The starting design is a 64-residue minibinder modelled against a Micrococcales protein containing a translation elongation factor EFTu/EF1A C-terminal domain. All structures and binding outcomes here are computed, not measured.

Target sequence: MAFGPRDARIRFLTAHEGGRETTPVSGVRSQIELGDFQTSCIVESADGRAELPLGQNVEVQITVLFEEWAGAAFMEAQNVRLYEGAKLVATGTFLDVQSRRADGPSATR

Starting binder: MTIYKFSELTPRQQRLIRRYFRENYPGVPPPSDDTLIAVISDDAEPLHVAFYVKGKLVLTEIPN

Predicted structure:
Amino acid sequence: MAFGPRDARIRFLTAHEGGRETTPVSGVRSQIELGDFQTSCIVESADGRAELPLGQNVEVQITVLFEEWAGAAFMEAQNVRLYEGAKLVATGTFLDVQSRRADGPSATR
Amino acid sequence: MTIYKFSELTPRQQRLIRRYFRENYPGVPPPSDDTLIAVISDDAEPLHVAFYVKGKLVLTEIPN
Repeated sequence: MAFGPRDARIRFLTAHEGGRETTPVSGVRSQIELGDFQTSCIVESADGRAELPLGQNVEVQITVLFEEWAGAAFMEAQNVRLYEGAKLVATGTFLDVQSRRADGPSATR
Repeated sequence: MTIYKFSELTPRQQRLIRRYFRENYPGVPPPSDDTLIAVISDDAEPLHVAFYVKGKLVLTEIPN
């Protein structure tokens, strides 16, 4: 695995919202938007569930596959937008943003 | 990472990338001979590539 995981709370869009037709399983492969590019990631349930229900907030762990090319942008991301091809399939936020940013310079030593 | 024209890729790589476009970007024209494809990792399995589609850079693996 290239880089991660980061904890996030996301919601998979329903089919009516233009998202997936079927409920994804934990470990689903997706593409995360990082500014002006998107890249491969793995989305796993944070609490051991086998599936990631559509239409409701779920806690997940997200890992990007290409640390060299995506790791810095991934570390700085605050929002989650997941795609499968051109289709937006999930939105949410990373849960560790406040911890990384609120710690300030002295906490990063 | 090495940037190739699509026509410079192996027939197998071309088939995998065409399938990827067909499956993930329906309605988008498939790569032409001059489309630029970055191969991130030589001989990697699965194939690791980057390319532009619909104005966005996509960095992805493409399984067999």

The binder's fourth strand pairs with a target strand, through backbone hydrogen bonds from binder Leu57 and Leu59 to target Gln38 and Ser40. At its ends, binder Lys56 and Glu61 form salt bridges with target Glu33 and Arg29, respectively. Binder Met1, Ile40 and Leu59 gather around target Trp69, while binder Asn24 and Tyr25 meet the target loop at Gly85 and Ala86.

## Design 1

What does Tyr25Leu/Leu59Ala do? Binder Tyr25, in a loop, hydrogen-bonds to target Gln38, and binder Leu59 rests against target Thr39 and Trp69.

Result: The pair is computed to be strongly unfavorable, and no reliable binding arrangement emerges. Losing a hydroxyl and losing nonpolar bulk could each contribute.

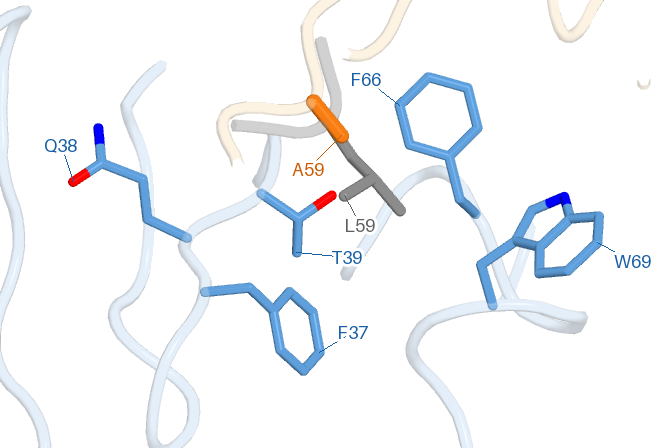
Leu59Ala laid onto the parent's pose, with the old side chain gray, the new one orange, and target residues including Thr39 and Trp69 blue. Dashes in these pictures mark polar contacts in a single prediction; some don't hold up in repeat predictions, and the text doesn't count them.

## Design 2

How does Thr35Lys/Leu59Phe/Thr60Val fare? Binder loop residue Thr35 has no lasting target contact, while Thr60, next to Leu59 in the pairing strand, hydrogen-bonds to target Gln31 and Ser40.

Result: This is a much poorer predicted binder, with no dependable placement. Valine cannot make threonine's side-chain hydrogen bonds, and phenylalanine may crowd the paired strands.

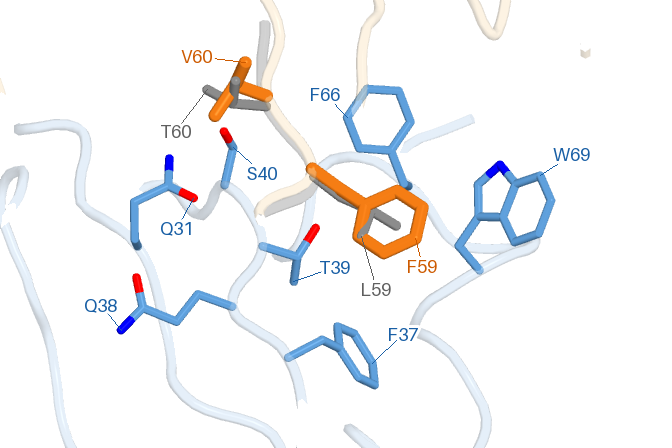
Leu59Phe/Thr60Val near target Gln31, Ser40 and Trp69.

## Design 3

What follows from Arg12Glu/Ile40Leu? Binder Arg12, in the first helix, makes no consistent contact, and Ile40, in the second strand, touches target Trp69.

Result: The design is superior by the score and becomes the parent sequence. Binder Leu40 still meets target Trp69, and binder Glu12 stays out of the interface. Leucine's shape or the altered charge may help, but the contacts do not explain the gain.

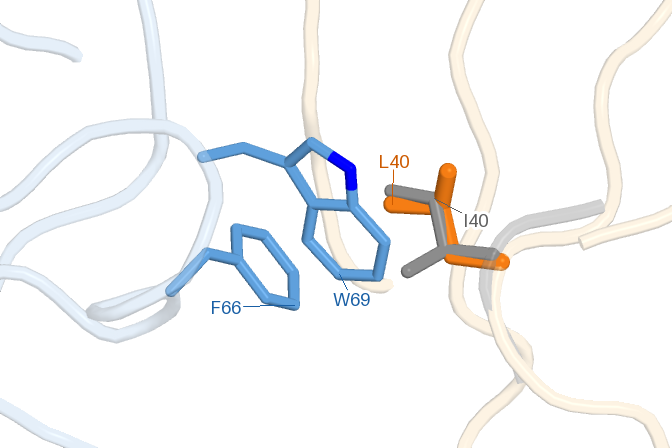
Ile40Leu beside target Phe66 and Trp69.

## Design 4

What is the effect of Leu40Phe/Lys56Asn/Leu57Ile? Binder Leu40 touches target Trp69. Binder Lys56 and Leu57 both contact target Phe37 and Gln38, and the lysine also pairs with target Glu33.

Result: These changes are expected to reduce affinity sharply. Binder Phe40 and Ile57 keep the earlier contacts, but Asn56 only grazes target Gln38, which also loses its contacts with binder Tyr25 and Val58. Removing lysine's reach and charge is a likely cause.

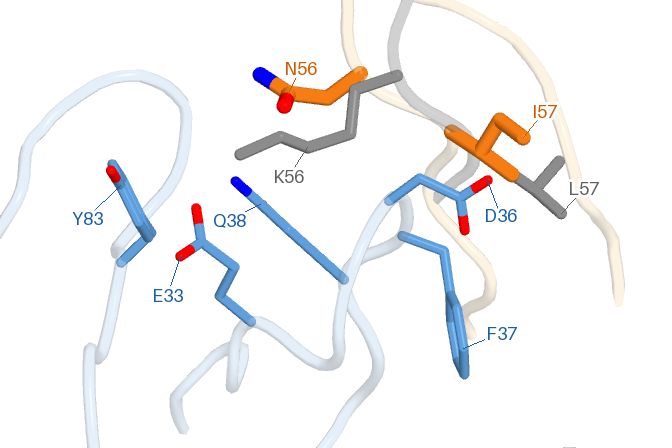
Lys56Asn/Leu57Ile with target Glu33, Phe37 and Gln38.

## Design 5

What happens with Tyr25Glu/Glu61Asp? Binder Tyr25 lies against target Gly85 and Ala86, and binder Glu61 reaches target Arg29 and Leu65.

Result: The combination is predicted to be severely damaging, leaving the binder's position uncertain. Glutamate offers no ring to cover the target loop, and aspartate may be too short for the salt bridge.

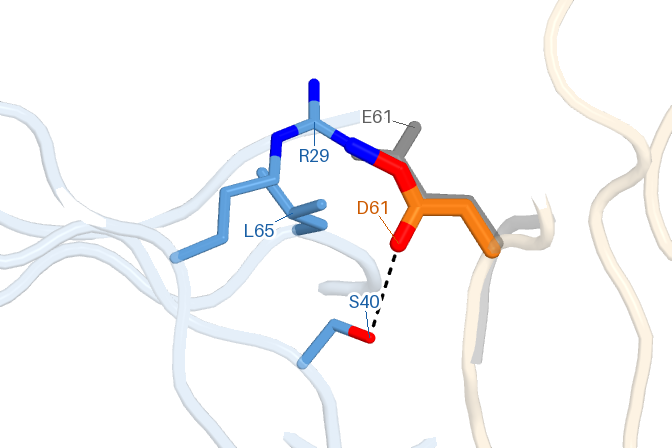
Glu61Asp near target Arg29, Ser40 and Leu65.

## Design 6

How does Thr60Trp/Glu61Asp compare with the parent sequence? These binder strand neighbors supply hydrogen bonds to target Gln31 and Ser40 and the salt bridge to target Arg29.

Result: It is far inferior by the score and yields no trustworthy complex. Tryptophan may be too bulky for this polar site, though the shortened acid could also be responsible.

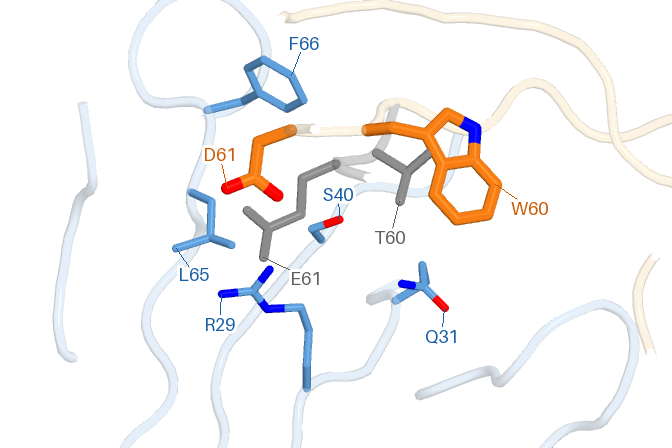
Thr60Trp/Glu61Asp with target Arg29, Gln31 and Ser40.

## Design 7

What comes of Tyr20Arg/Leu59Phe? Binder Tyr20, in the first helix, brushes target Gln31, while binder Leu59 sits among target Phe37, Thr39, Phe66 and Trp69.

Result: Predicted binding is much poorer, with no settled arrangement. A second setback involving binder Phe59 suggests that a ring fits badly here, although neither design isolates it.

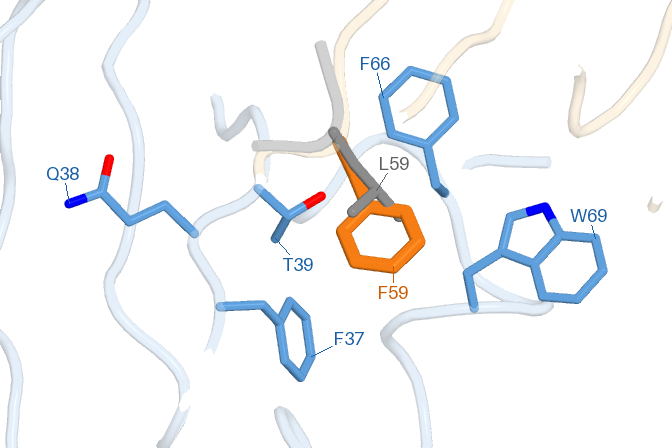
Leu59Phe among target Phe37, Thr39, Phe66 and Trp69.

## Design 8

What does Tyr20Arg/Tyr25Thr/Glu61Val do? In order, the original binder residues graze target Gln31, hydrogen-bond to target Gln38 and pair with target Arg29.

Result: The trio is computed to be highly unfavorable, and the binder cannot be reliably placed. Valine cannot form a salt bridge, and threonine probably lacks tyrosine's reach.

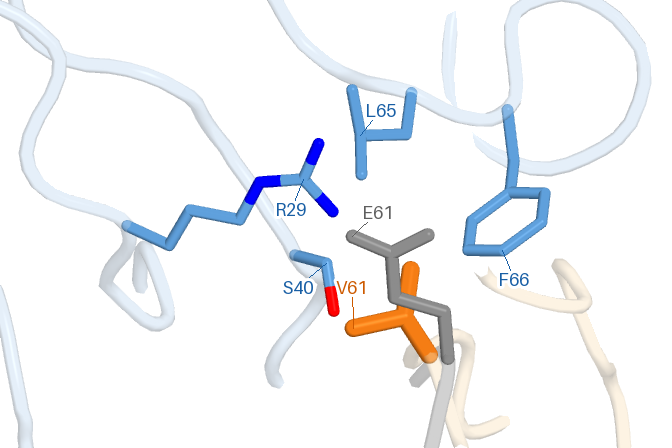
Glu61Val near target Arg29, Ser40 and Leu65.

## Design 9

How does Leu40Met/Leu59Ala fare? Both binder leucines lean on target Trp69, from the second and fourth strands.

Result: Affinity is expected to fall steeply, and no convincing complex forms in the model. Alanine probably leaves the target's aromatic patch underfilled, while methionine's share is unknown.

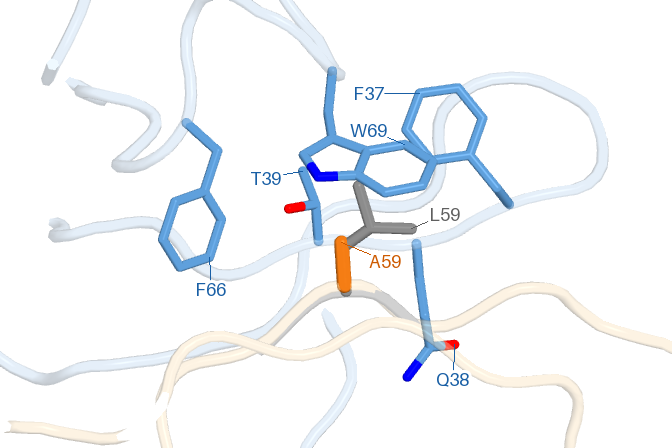
Leu59Ala facing target Phe37, Phe66 and Trp69.

## Design 10

What follows from Val58Ile/Glu61Gln? In the pairing strand, binder Val58 touches target Gln38 and binder Glu61 pairs with target Arg29.

Result: This is a poorer predicted binder. Binder Ile58 keeps its contact, but Gln61 offers target Arg29 only a neutral hydrogen bond. Target Gln38 loses hydrogen bonds from binder Tyr25 and Lys56, and new contacts with target Gln31, Gly35 and Asp36 apparently fail to compensate.

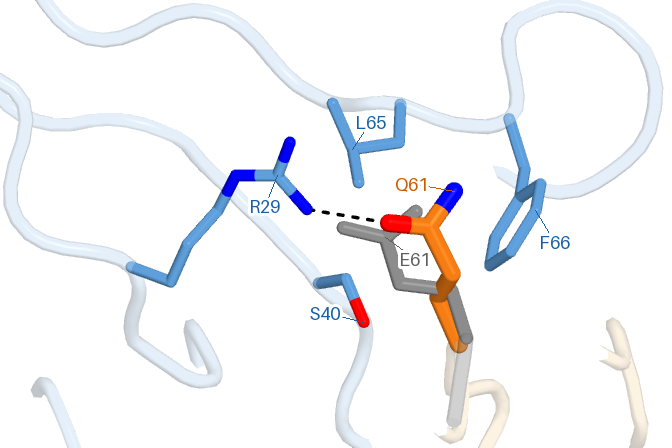
Glu61Gln beside target Arg29, Ser40 and Leu65.

## Design 11

What is the effect of Gly27Asp/Leu57Tyr? Binder loop residue Gly27 has no regular partner, while Leu57 touches target Phe37 and pairs with the backbone of target Gln38.

Result: The pair is predicted to be advantageous and joins the parent sequence. Binder Tyr57 keeps those contacts and adds a backbone hydrogen bond to target Asp36, and binder Lys54 now meets target Ala86. Longer strand pairing may explain the gain, though binder Asp27 could help without making contact.

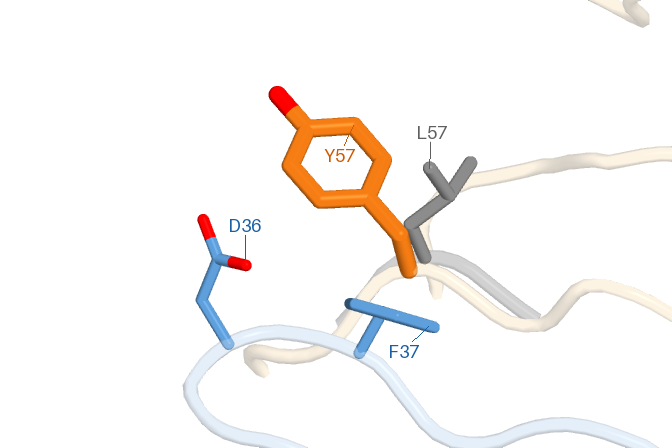
Leu57Tyr with target Asp36 and Phe37.

## Design 12

What happens with Tyr25Glu/Leu59Arg/Glu61His? Binder Tyr25 hydrogen-bonds to target Gln38 and Gly85, binder Leu59 contacts target Phe37 and Trp69, and binder Glu61 pairs with target Arg29.

Result: By the score, this design is greatly inferior, and its placement is unresolved. Putting a charge in the nonpolar patch while removing the tyrosine ring and the salt bridge probably disrupts several anchors.

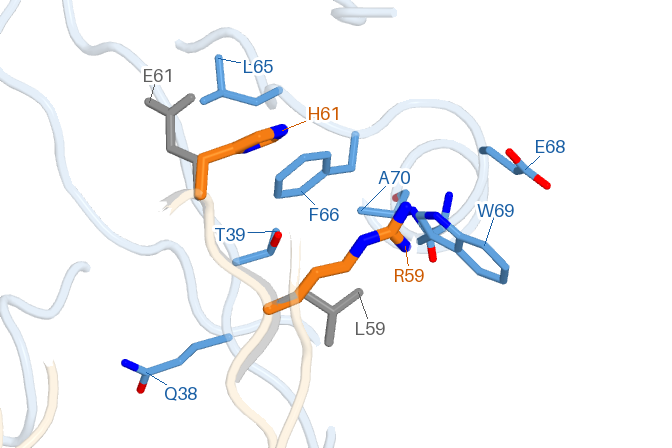
Leu59Arg/Glu61His laid onto the parent's pose, near target Thr39, Leu65, Phe66 and Trp69.

## Design 13

How does His48Trp/Tyr57Ser compare? Binder His48, in the third strand, touches target Phe66, and binder Tyr57 lies against target Phe37.

Result: The changes are computed to be very unfavorable. Binder Trp48 additionally reaches target Leu65, and binder Ser57 retains tyrosine's contacts. However, binder Leu59 parts from target Phe37, and binder Glu61 from target Leu65. The larger ring may displace its neighbors, or serine may support the strand less well.

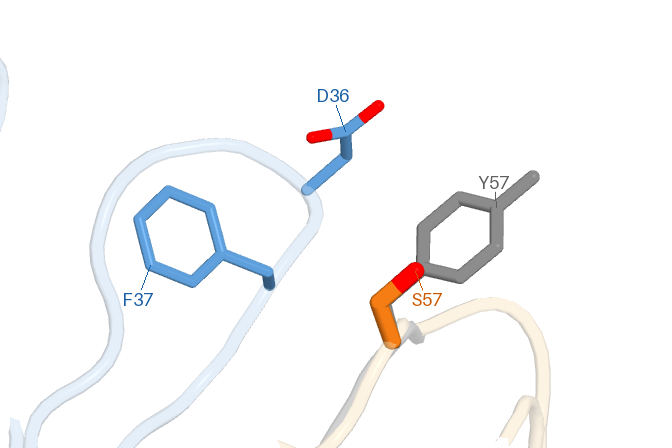
Tyr57Ser beside target Asp36 and Phe37.

## Design 14

What comes of Leu40Thr/Thr60Val? Binder Leu40 meets target Trp69, and binder Thr60 hydrogen-bonds to target Gln31 and Ser40.

Result: A large reduction in affinity is expected. Binder Thr40 keeps its contact, but Val60 merely rests against target Gln31, and binder Tyr25 and Lys56 lose hydrogen bonds too. Valine is about threonine's size, so the missing hydroxyl at binder position 60 is a plausible cause.

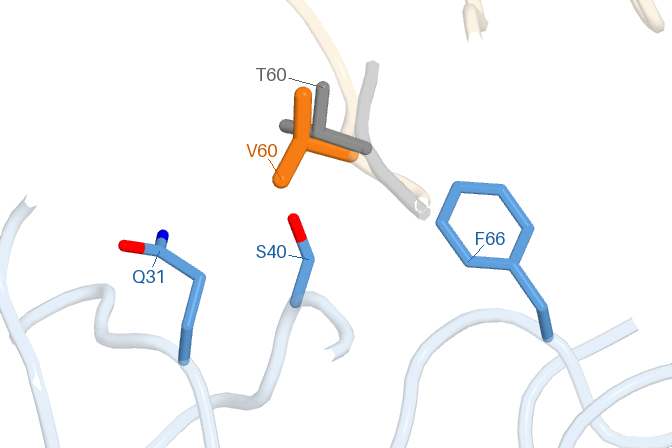
Thr60Val near target Gln31, Ser40 and Phe66.

## Design 15

What does Thr10Ser/Val28Glu/Pro46Asp do? Binder Thr10 and Val28 lie in loops and Pro46 in the third strand, none in sustained contact with the target.

Result: This is a better predicted binder and becomes the parent sequence. The new residues also stay out of contact. Binder Tyr20 and Glu61 gain hydrogen bonds to target Gln31 and Ser40, respectively, while some packing against target Thr39 and Leu65 disappears. The benefit is presumably indirect, and its source is unclear.

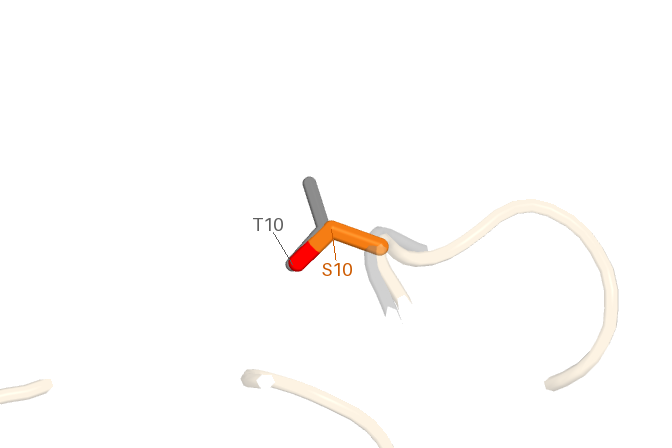
Thr10Ser, with no target residue close enough to draw.

## Design 16

How does Leu40Lys/His48Phe fare? The original binder residues rest on target Trp69 and Phe66, respectively.

Result: The pair is predicted to be damaging. Binder Phe48 keeps its contact, but Lys40 leaves target Trp69, and binder Lys56 no longer lies against target Phe37 and Gln38. A charged side chain at binder position 40 probably covers the tryptophan less well than leucine.

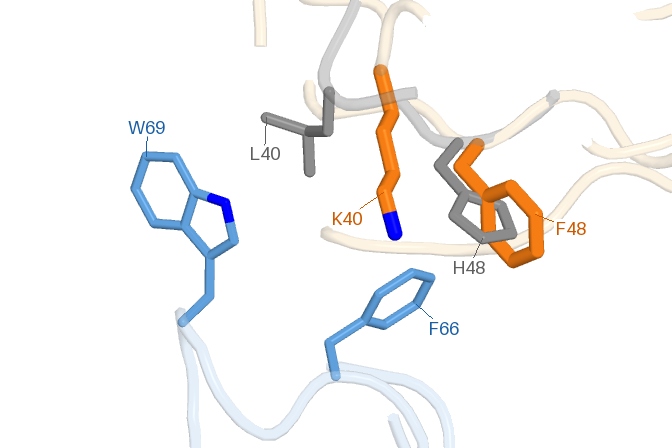
Leu40Lys/His48Phe with target Phe66 and Trp69.

## Design 17

What follows from Val58Thr/Leu59His? Midway along the pairing strand, binder Val58 touches target Gln38, and binder Leu59 touches target Phe37 and Trp69.

Result: The design is far inferior by the score, without a credible bound structure. Both changes add polarity, and histidine may be a poor match for the nonpolar patch.

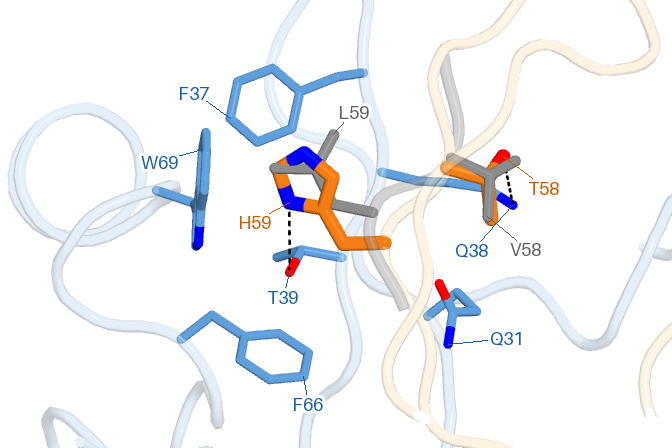
Val58Thr/Leu59His near target Phe37, Gln38 and Trp69.

## Design 18

What is the effect of His48Ile/Tyr57Ile? Binder His48 contacts target Phe66, while binder Tyr57 touches target Phe37 and bonds to the target backbone at Asp36 and Gln38.

Result: The changes are predicted to be tolerated, with about the same outcome, and the parent sequence stays. Both isoleucines preserve these contacts, suggesting that neither site requires a ring. Binder Leu59 gains contact with target Phe66, while binder Met1, Tyr20 and Lys54 lose contacts.

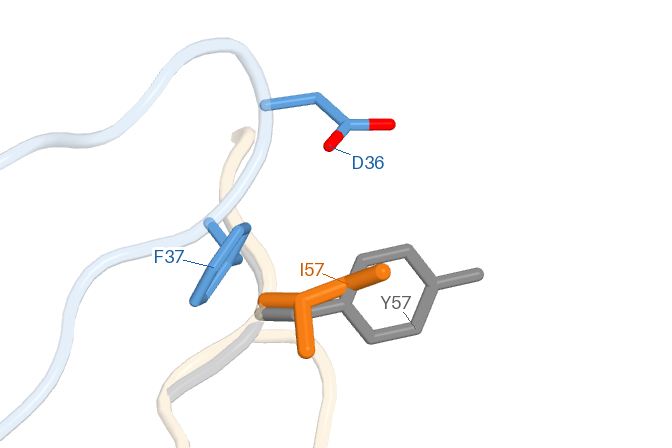
Tyr57Ile beside target Asp36 and Phe37.

## Design 19

What happens with Tyr25Asn/Tyr57Pro/Glu61Ser? Binder Tyr25 covers target Gly85 and Ala86, binder Tyr57 pairs with the target strand, and binder Glu61 engages target Arg29 and Ser40.

Result: These changes are expected to reduce affinity greatly, and no clear binding mode remains. Proline lacks the backbone NH used in strand pairing, and the other replacements are probably too short to maintain the old contacts.

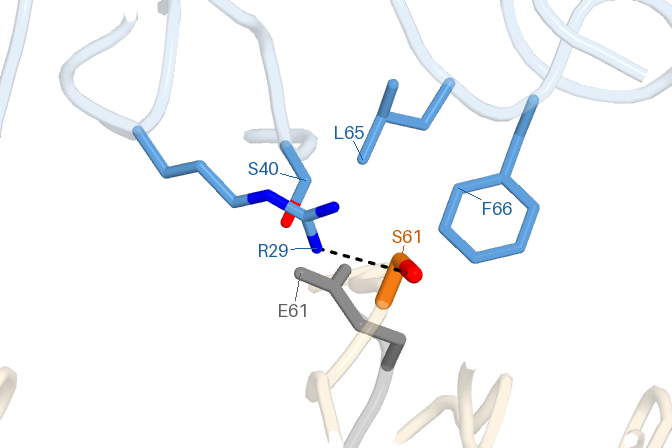
Glu61Ser near target Arg29, Ser40 and Leu65.

## The resulting binder

Design 15 is the best overall and a far better predicted binder than the start, with a confidently modelled interface. It carries Thr10Ser/Arg12Glu/Gly27Asp/Val28Glu/Ile40Leu/Pro46Asp/Leu57Tyr.

Final sequence: MTIYKFSELSPEQQRLIRRYFRENYPDEPPPSDDTLIAVLSDDAEDLHVAFYVKGKYVLTEIPN

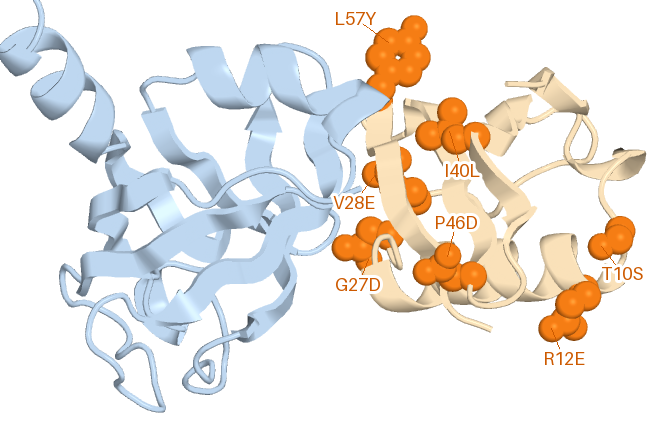
The final complex, with the target pale blue, the binder pale orange and side chains that differ from the start as orange spheres.

## What the predictions favor

Every design combines changes, so preferences at single positions are inferences. The predictions favor a binder strand paired along target Asp36 to Ser40. Its polar anchors are binder Lys56 for target Glu33, binder Thr60 for target Gln31 and Ser40, and binder Glu61 for target Arg29. Leucines at binder positions 40 and 59 suit the aromatic patch around target Trp69, while binder Tyr25 supplies a ring and a hydroxyl for target Gly85, Ala86 and Gln38.

Binder positions 48 and 57 appear more permissive, accepting isoleucine in place of histidine and tyrosine. Acidic residues outside the interface accompany every improvement, though their role is unproven. The predictions argue against shrinking, enlarging or adding polarity to binder Leu59, shortening or neutralizing the salt-bridging side chains, replacing Tyr25 or Thr60, making position 40 polar, and placing serine or proline at position 57.